# Designing a nanobody around a tyrosine on a helix-turn-helix protein

One tyrosine stands out on this target, a helix-turn-helix protein from Burkholderiales. It offers a broad aromatic face in a neighborhood otherwise crowded with charge, so a binder has to satisfy both. The starting binder is a nanobody, numbered here simply by counting along its chain.

Target sequence: MLLNFTITPTRLIDLAKYKSGMELQEMAQELGYDKTRITKLKNGKCALTPTEVKYYADKAGLPFEQTICELELWKNPAAAKVWGVELSAANP

Starting nanobody: EVQLVESGGGLVQAGESLRLSCAASGSIARYSDMGWYRQPPGKQREGVAAISSDGIIIYAESVKGRFAISKANAKNTVYLQMNSLRPEDTAVYYCKVSLDDKGYWGQGTQVTVSS

Co-folded model of the target and the binder:
């Protein structure tokens, strides 16, 4: 499978915000979180759960399966070589 | 207190260009991020273009390569240059900014593209 963009937790959450028009605290309320968790996710202090990936991908209009795969490869880039997956240039 | 006034909308023919302006109260350098959204007739509002808090520009796929968002801090204005307009670009266009984790919306400007 050839992946067409690189996504990070920060980029995913930002895309969800900017494409939906929601503020971070509004998204936190929908997920039942304190806004602090979103800050920790963006700073790399904790990892997105699959449910959170689904939520943010839906808000950003991104396919869930590709998004979760890209996030796993962001966490472990060596996995791309092992799994035979090539990453293309990411959008800015 | 944040006040936004959009202008530049109108009726144009397909293939033409329009430039939307969003005049903001106070200095736009103080807003964390800003963007343009649109609501086509009978559809939900959708994101068009944004400048993120880190200065990264994000476009909807349907407008990429045709629209350009920019800002002029000296004029306290956010712009949307819309080139190669199509009938499906017909919508009310809204400016939005974020300040202190709160979103503020303009009242909207109508863009109508006839074939």

The tyrosine is Y18. Near it on the target's helices lie D14, L15 and K17, and a loop beside them carries G21 and E23. In the starting model, the nanobody's Y37, A50, S52 and I58 all packed on Y18. Its D33 formed a salt bridge with the target's K17, and its K96 formed one with E23.

Nothing here was measured: the structures are computed, and each change in binding reflects how well a structure prediction model rated the variant's interface. Whether any of these designs really binds is unknown. Each variant was built on the best design so far, called the parent.

## Y59Q and G103H

Y59, in CDR2, only grazed the target's K19, and G103, in CDR3, only grazed E23. Q59 gives up an aromatic ring, while H103 puts a side chain where there was none.

For Y59Q with G103H, the model expects binding to fall sharply, so the parent stayed. It could no longer place the nanobody with confidence, leaving no new contacts to read. The added bulk at 103 may be hard to fit, but the two mutations were not separated.

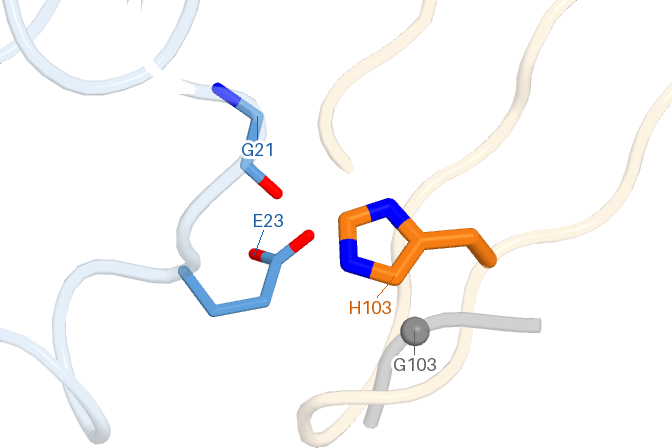
G103H near the target's G21 and E23, with the old side chain in gray, the new one in orange and the target in blue. Only one of the repeated predictions is pictured each time, with dashes for its possible hydrogen bonds; the discussion ignores those that don't recur across predictions.

## S53L, I58L, Y59W and D101F

Three of these sit in CDR2: S53, whose backbone hydrogen-bonded to the target's Y18; I58, which packed on L15 and Y18; and Y59, which brushed K19. The fourth, D101 in CDR3, formed a salt bridge with K35.

These four mutations alter the binder together, and its predicted grip on the target is greatly loosened. The parent was kept. Again no trustworthy placement emerged. One plausible factor is D101F, since phenylalanine has no charge to offer a lysine.

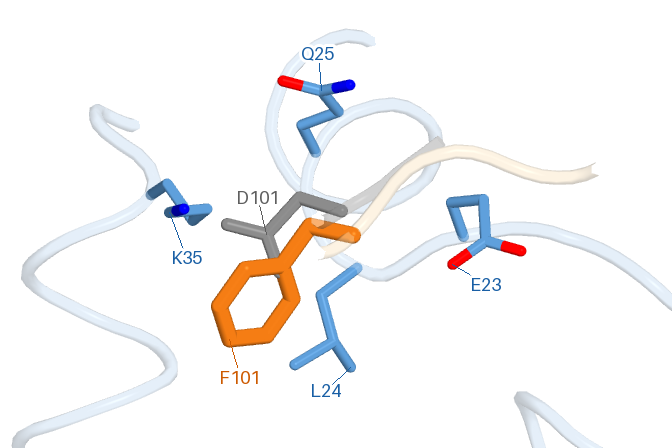
D101F, laid onto the earlier design's pose, near the target's E23, L24, Q25 and K35.

## K96Y and S98N

Both residues are in CDR3. The side chain of K96 hydrogen-bonded to the backbone of the target's G21 and formed a salt bridge with E23. S98 hydrogen-bonded to K17 and E23.

When introduced into this binder, K96Y and S98N are predicted to impair binding to the target severely, and the parent remained in place. The model lost confidence in the binding position. Tyrosine cannot replace lysine's positive charge opposite E23, which probably mattered, though S98N may have contributed.

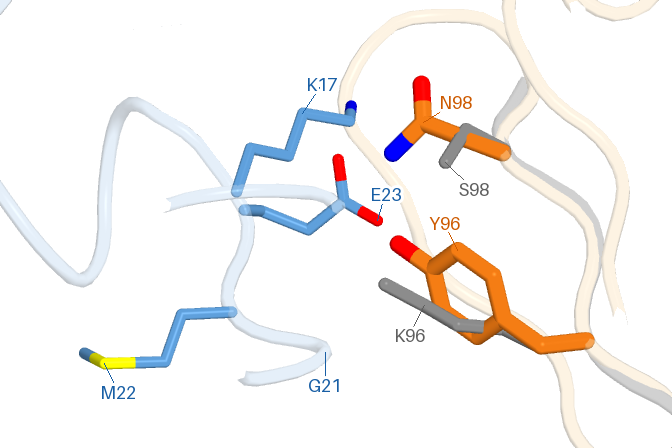
K96Y and S98N, laid onto the earlier design's pose, near the target's K17, G21, M22 and E23.

## S52L and I58F

Both CDR2 residues lay against the tyrosine: S52 packed on Y18, and I58 on L15 and Y18.

For S52L with I58F, the model expects binding to rise, and this variant became the new parent. The nanobody shifted on the target. F58 now packed on L3 and F5 as well as L15 and Y18, while L52 packed on D14 and L15. The shift cost D101 its salt bridge with K35. A larger hydrophobic surface probably helped, but the credit belongs to the pair.

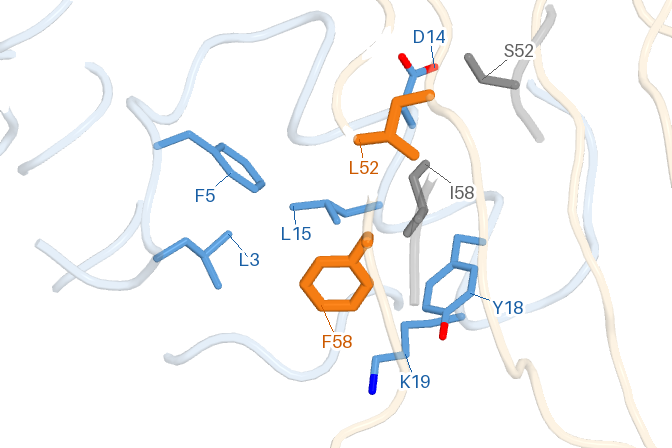
S52L and I58F near the target's L3, F5, D14, L15, Y18 and K19.

## D33G, D54N and I56T

D33, in CDR1, formed a salt bridge with the target's K17, though it also sat close to the like-charged D14. In CDR2, D54 formed a salt bridge with R11, and I56 packed on F5 and R11.

The binder is altered by all three mutations, and its predicted grip is thereby loosened. The parent carried on. The pose shifted, G33 kept only a backbone hydrogen bond to Y18, and N54 and T56 made no lasting contact. Losing two negative charges that faced K17 and R11 is a likely reason.

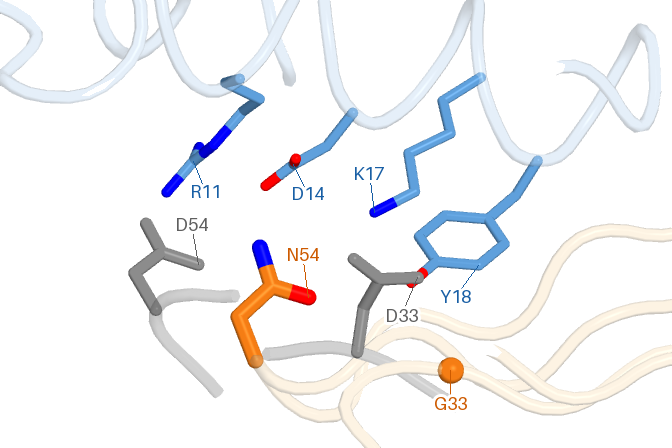
D33G and D54N near the target's R11, D14, K17 and Y18.

## F58M, Y59R and K102R

F58 packed on the target's L3, F5, L15 and Y18. Its neighbor Y59 lightly touched Y18, and K102, in CDR3, lightly touched E23.

When introduced into this binder, F58M, Y59R and K102R are predicted to impair binding to the target, so the parent was unchanged. M58 still packed on L15 and Y18 but lost L3 and F5, while R59 and R102 touched the target as lightly as before. Methionine lacks the aromatic ring, which may explain part of the loss.

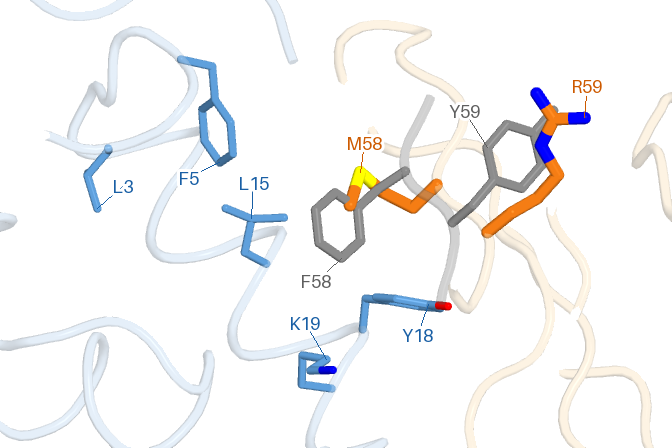
F58M and Y59R near the target's L3, F5, L15, Y18 and K19.

## L52W, S53M, K96L and D101E

L52 packed on the target's D14 and L15, and S53 hydrogen-bonded to D14 through both backbone and side chain. In CDR3, K96 held G21 and E23, and D101 formed a salt bridge with K42.

For this set of four, the model expects binding to fall steeply, and the parent was retained. No confident placement survived. D101E keeps its negative charge, so charge loss there cannot be the cause. K96L does remove a positive charge opposite E23, a more likely contributor.

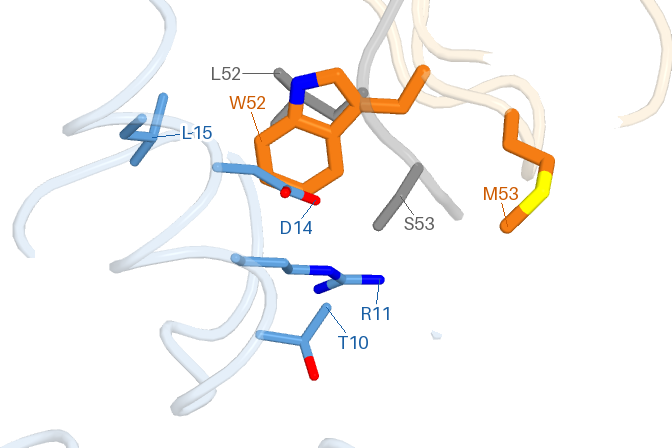
L52W and S53M, laid onto the earlier design's pose, near the target's T10, R11, D14 and L15.

## L52M and K102V

L52 packed on the target's D14 and L15, while K102 made only slight contact with E23.

The binder is altered by L52M and K102V, and its grip is predicted to loosen. The parent stayed. M52 kept D14 but lost L15, and V102 still only skimmed E23. Nearby, S53 lost both hydrogen bonds to D14, and the binder's own D54 came close to D14. Repulsion between those two aspartates may have hurt.

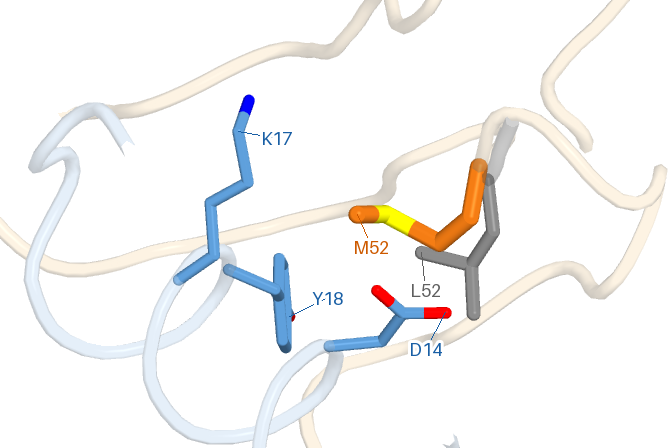
L52M near the target's D14, K17 and Y18, with the old binder laid onto the new pose.

## L52M and D100N

Here L52, packed on the target's D14 and L15, was changed alongside D100, a CDR3 residue with no lasting contact.

When introduced into this binder, L52M and D100N are predicted to impair binding to the target, leaving the parent as it was. N100 still made no steady contact. S98 gained a hydrogen bond to K17, but S53 again lost its bonds to D14, and D54 gave up R11 and moved near D14. The same repulsion between like charges is a reasonable suspect.

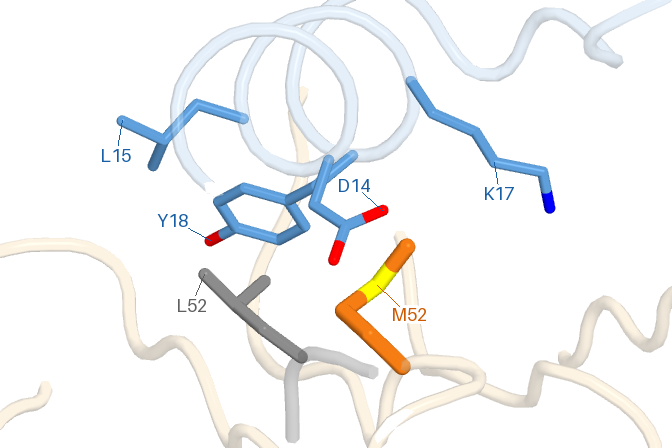
L52M near the target's D14, L15, K17 and Y18.

## L52M, D54S and K102V

This variant repeated L52M and K102V and added D54S. In the parent, D54 formed a salt bridge with the target's R11, L52 packed on D14 and L15, and K102 grazed E23.

For the three together, the model expects binding to rise, and the variant became the new parent. S54 hydrogen-bonded to D14, M52 packed on D14, and V102 still barely met E23. Since L52M and K102V had been tried without D54S and were predicted to weaken binding, D54S accounts for the difference in that setting. Serine is polar but uncharged, so it can probably sit beside D14 without repulsion.

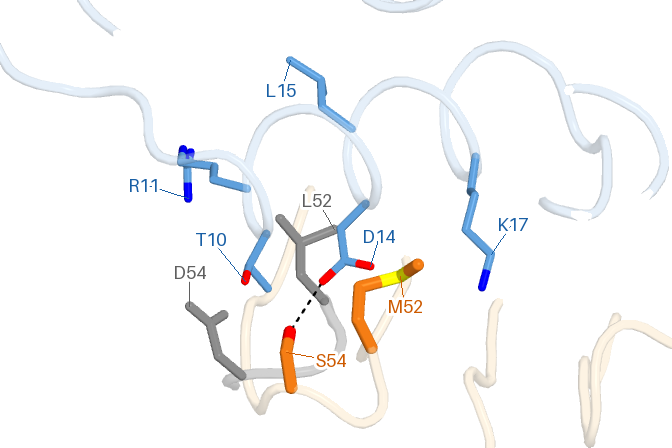
L52M and D54S near the target's T10, R11, D14, L15 and K17.

## D33T and S54D

D33 formed a salt bridge with the target's K17, and S54 hydrogen-bonded to D14. S54D restored the original aspartate.

The binder is altered by both mutations, and its predicted grip is thereby loosened by a wide margin. The parent held its place. D54 recovered its salt bridge with R11, and S53 its hydrogen bonds to D14, but T33 only brushed D14 and K17. Threonine has no charge to pair with K17, a likely part of the loss, though S54D may share the blame.

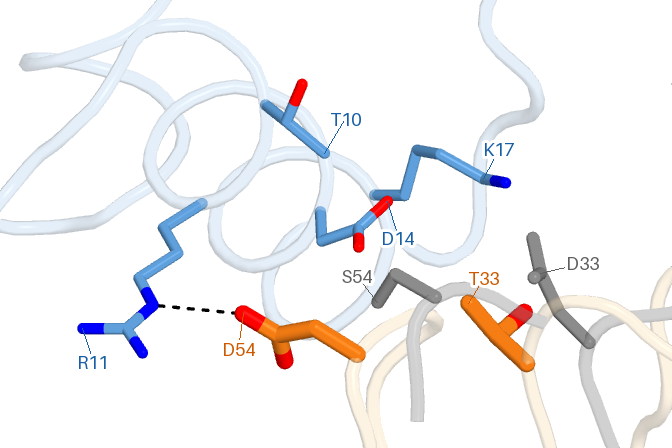
D33T and S54D near the target's T10, R11, D14 and K17.

## A50M and I56T

A50 packed on the target's Y18, and I56 packed on R11.

When introduced into this binder, A50M and I56T are predicted to have almost no effect on binding to the target, so the parent was not replaced. M50 still packed on Y18, while T56 only skimmed R11 and D14. Methionine's longer hydrophobic side chain evidently fits the model here, without a clear gain.

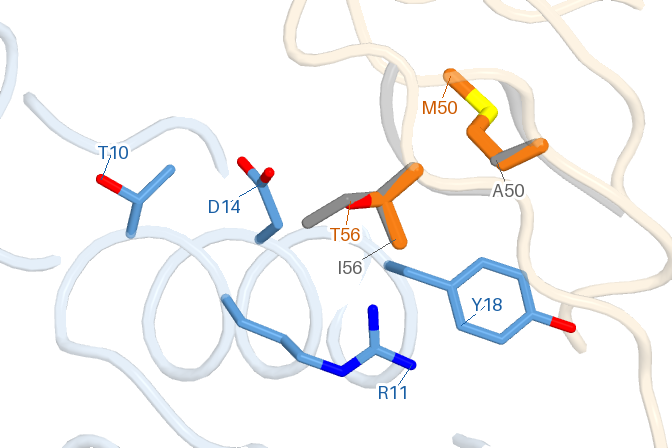
A50M and I56T near the target's T10, R11, D14 and Y18.

## K96P, D100Y, D101W and V102N

All four lie in CDR3. K96 held the target's G21 and E23. D101 formed a salt bridge with K42 and packed on Q25, despite sitting near the like-charged E23. D100 and V102 made slight contact with K42 and E23, respectively.

For this group, the model expects binding to fall heavily, and the parent was kept. Its placement became unreliable. Proline and tryptophan remove the charges that K96 and D101 used in their salt bridges, a probable cause, though four changes at once leave it unproven.

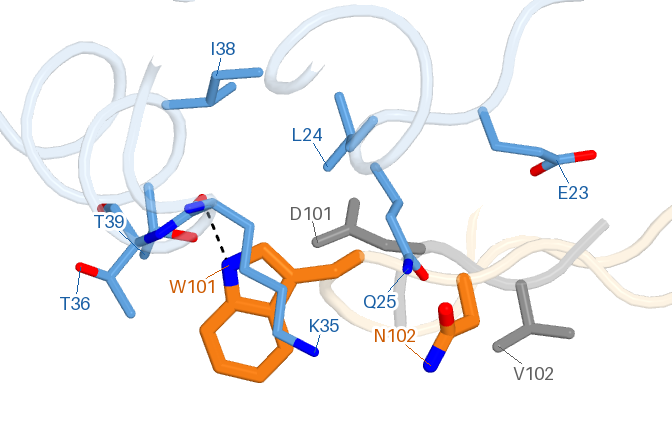
D101W and V102N near the target's E23, L24, Q25, K35, T36, I38 and T39.

## R30L, M52F, S54Y and I56T

R30, in CDR1, had no steady contact. In CDR2, M52 packed on the target's D14, S54 hydrogen-bonded to D14, and I56 packed on R11.

The binder is altered by these four mutations, and its grip on the target is predicted to be much looser. The parent stayed. The model found no dependable pose. Two bulky aromatic rings at 52 and 54 may crowd the surface around D14. I56T seems a less likely culprit, having been part of the nearly neutral pair with A50M.

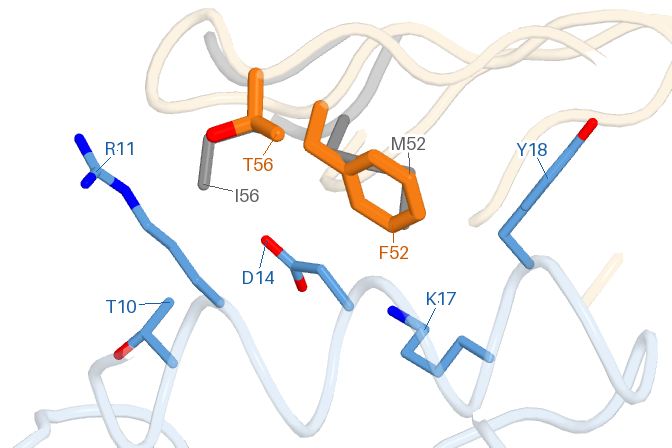
M52F and I56T near the target's T10, R11, D14, K17 and Y18.

## D33N, A50F, F58Y and G103F

D33 formed its salt bridge with the target's K17, A50 packed on Y18, and F58 packed on D14, L15 and Y18. G103 lightly touched E23.

When introduced into this binder, the four mutations are predicted to impair binding to the target badly, and the parent was left unchanged. Confidence in the pose collapsed. Asparagine is polar but uncharged, so it cannot keep the salt bridge with K17. That is one likely factor among several.

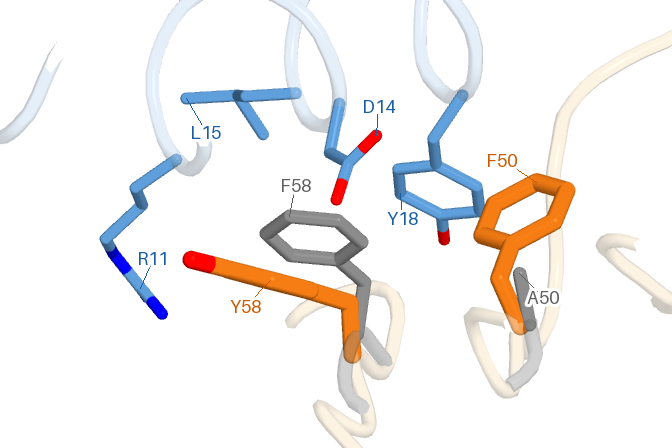
A50F and F58Y, laid onto the earlier design's pose, near the target's R11, D14, L15 and Y18.

## Y31F, I56T, S98A and D100N

Y31, in CDR1, had no steady contact. I56 packed on the target's R11, S98 hydrogen-bonded to E23, and D100 grazed K42.

For this combination, the model expects binding to rise, and it became the new parent. A98 packed on E23 in place of the hydrogen bond, T56 brushed D14, and F31 and N100 made no steady contact. Elsewhere, D33 packed on E23, while D101 packed on L24 and gained a backbone-to-backbone hydrogen bond with Q25. The contacts don't show which mutation mattered most.

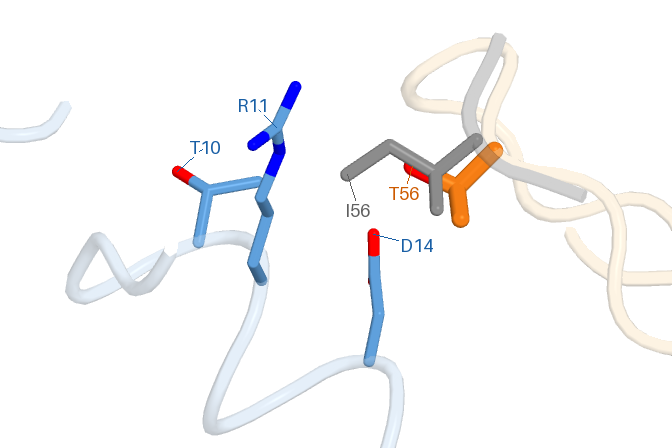
I56T near the target's T10, R11 and D14.

## The resulting design

That variant ended the run as its best design, predicted to bind far better than the starting nanobody, with moderate confidence in the interface.

Final nanobody: EVQLVESGGGLVQAGESLRLSCAASGSIARFSDMGWYRQPPGKQREGVAAIMSSGTIFYAESVKGRFAISKANAKNTVYLQMNSLRPEDTAVYYCKVALNDVGYWGQGTQVTVSS

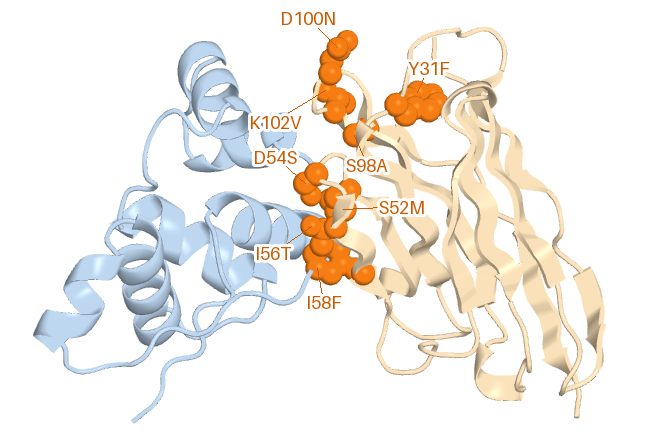
The whole final complex, with the target in pale blue, the binder in pale orange and the side chains that differ from the start as orange spheres.

## What this target wants from a binder

Around the target's Y18 and L15, the predictions favor hydrophobic cover from CDR2. Phenylalanine at binder position 58 is the best supported choice; methionine and tyrosine there both appeared in weaker variants. Position 50 seems to accept alanine or methionine, while phenylalanine was tried only in a group that failed badly in the model.

Beside the target's D14, the predictions favor a small, neutral, polar residue at position 54. Serine has the clearest support of any single mutation, because one pair of variants isolated it. At position 52, leucine and methionine each appeared in improved designs, but methionine did so only alongside D54S. Tryptophan and phenylalanine there came with steep predicted losses, always in company.

Charge matters at the edges. It looks wise to keep D33 facing the target's K17, K96 facing E23, and D101 near K42. Every replacement tried at these positions accompanied a predicted loss, even D101E, which kept the charge. None was tested alone, so this is a strong hint rather than proof.

Position 98 tolerated alanine within an improved group, and position 56 tolerated threonine. The main things to avoid are a negative charge crowding D14, bulky rings at 52 and 54, and the loss of charged partners for K17 and E23.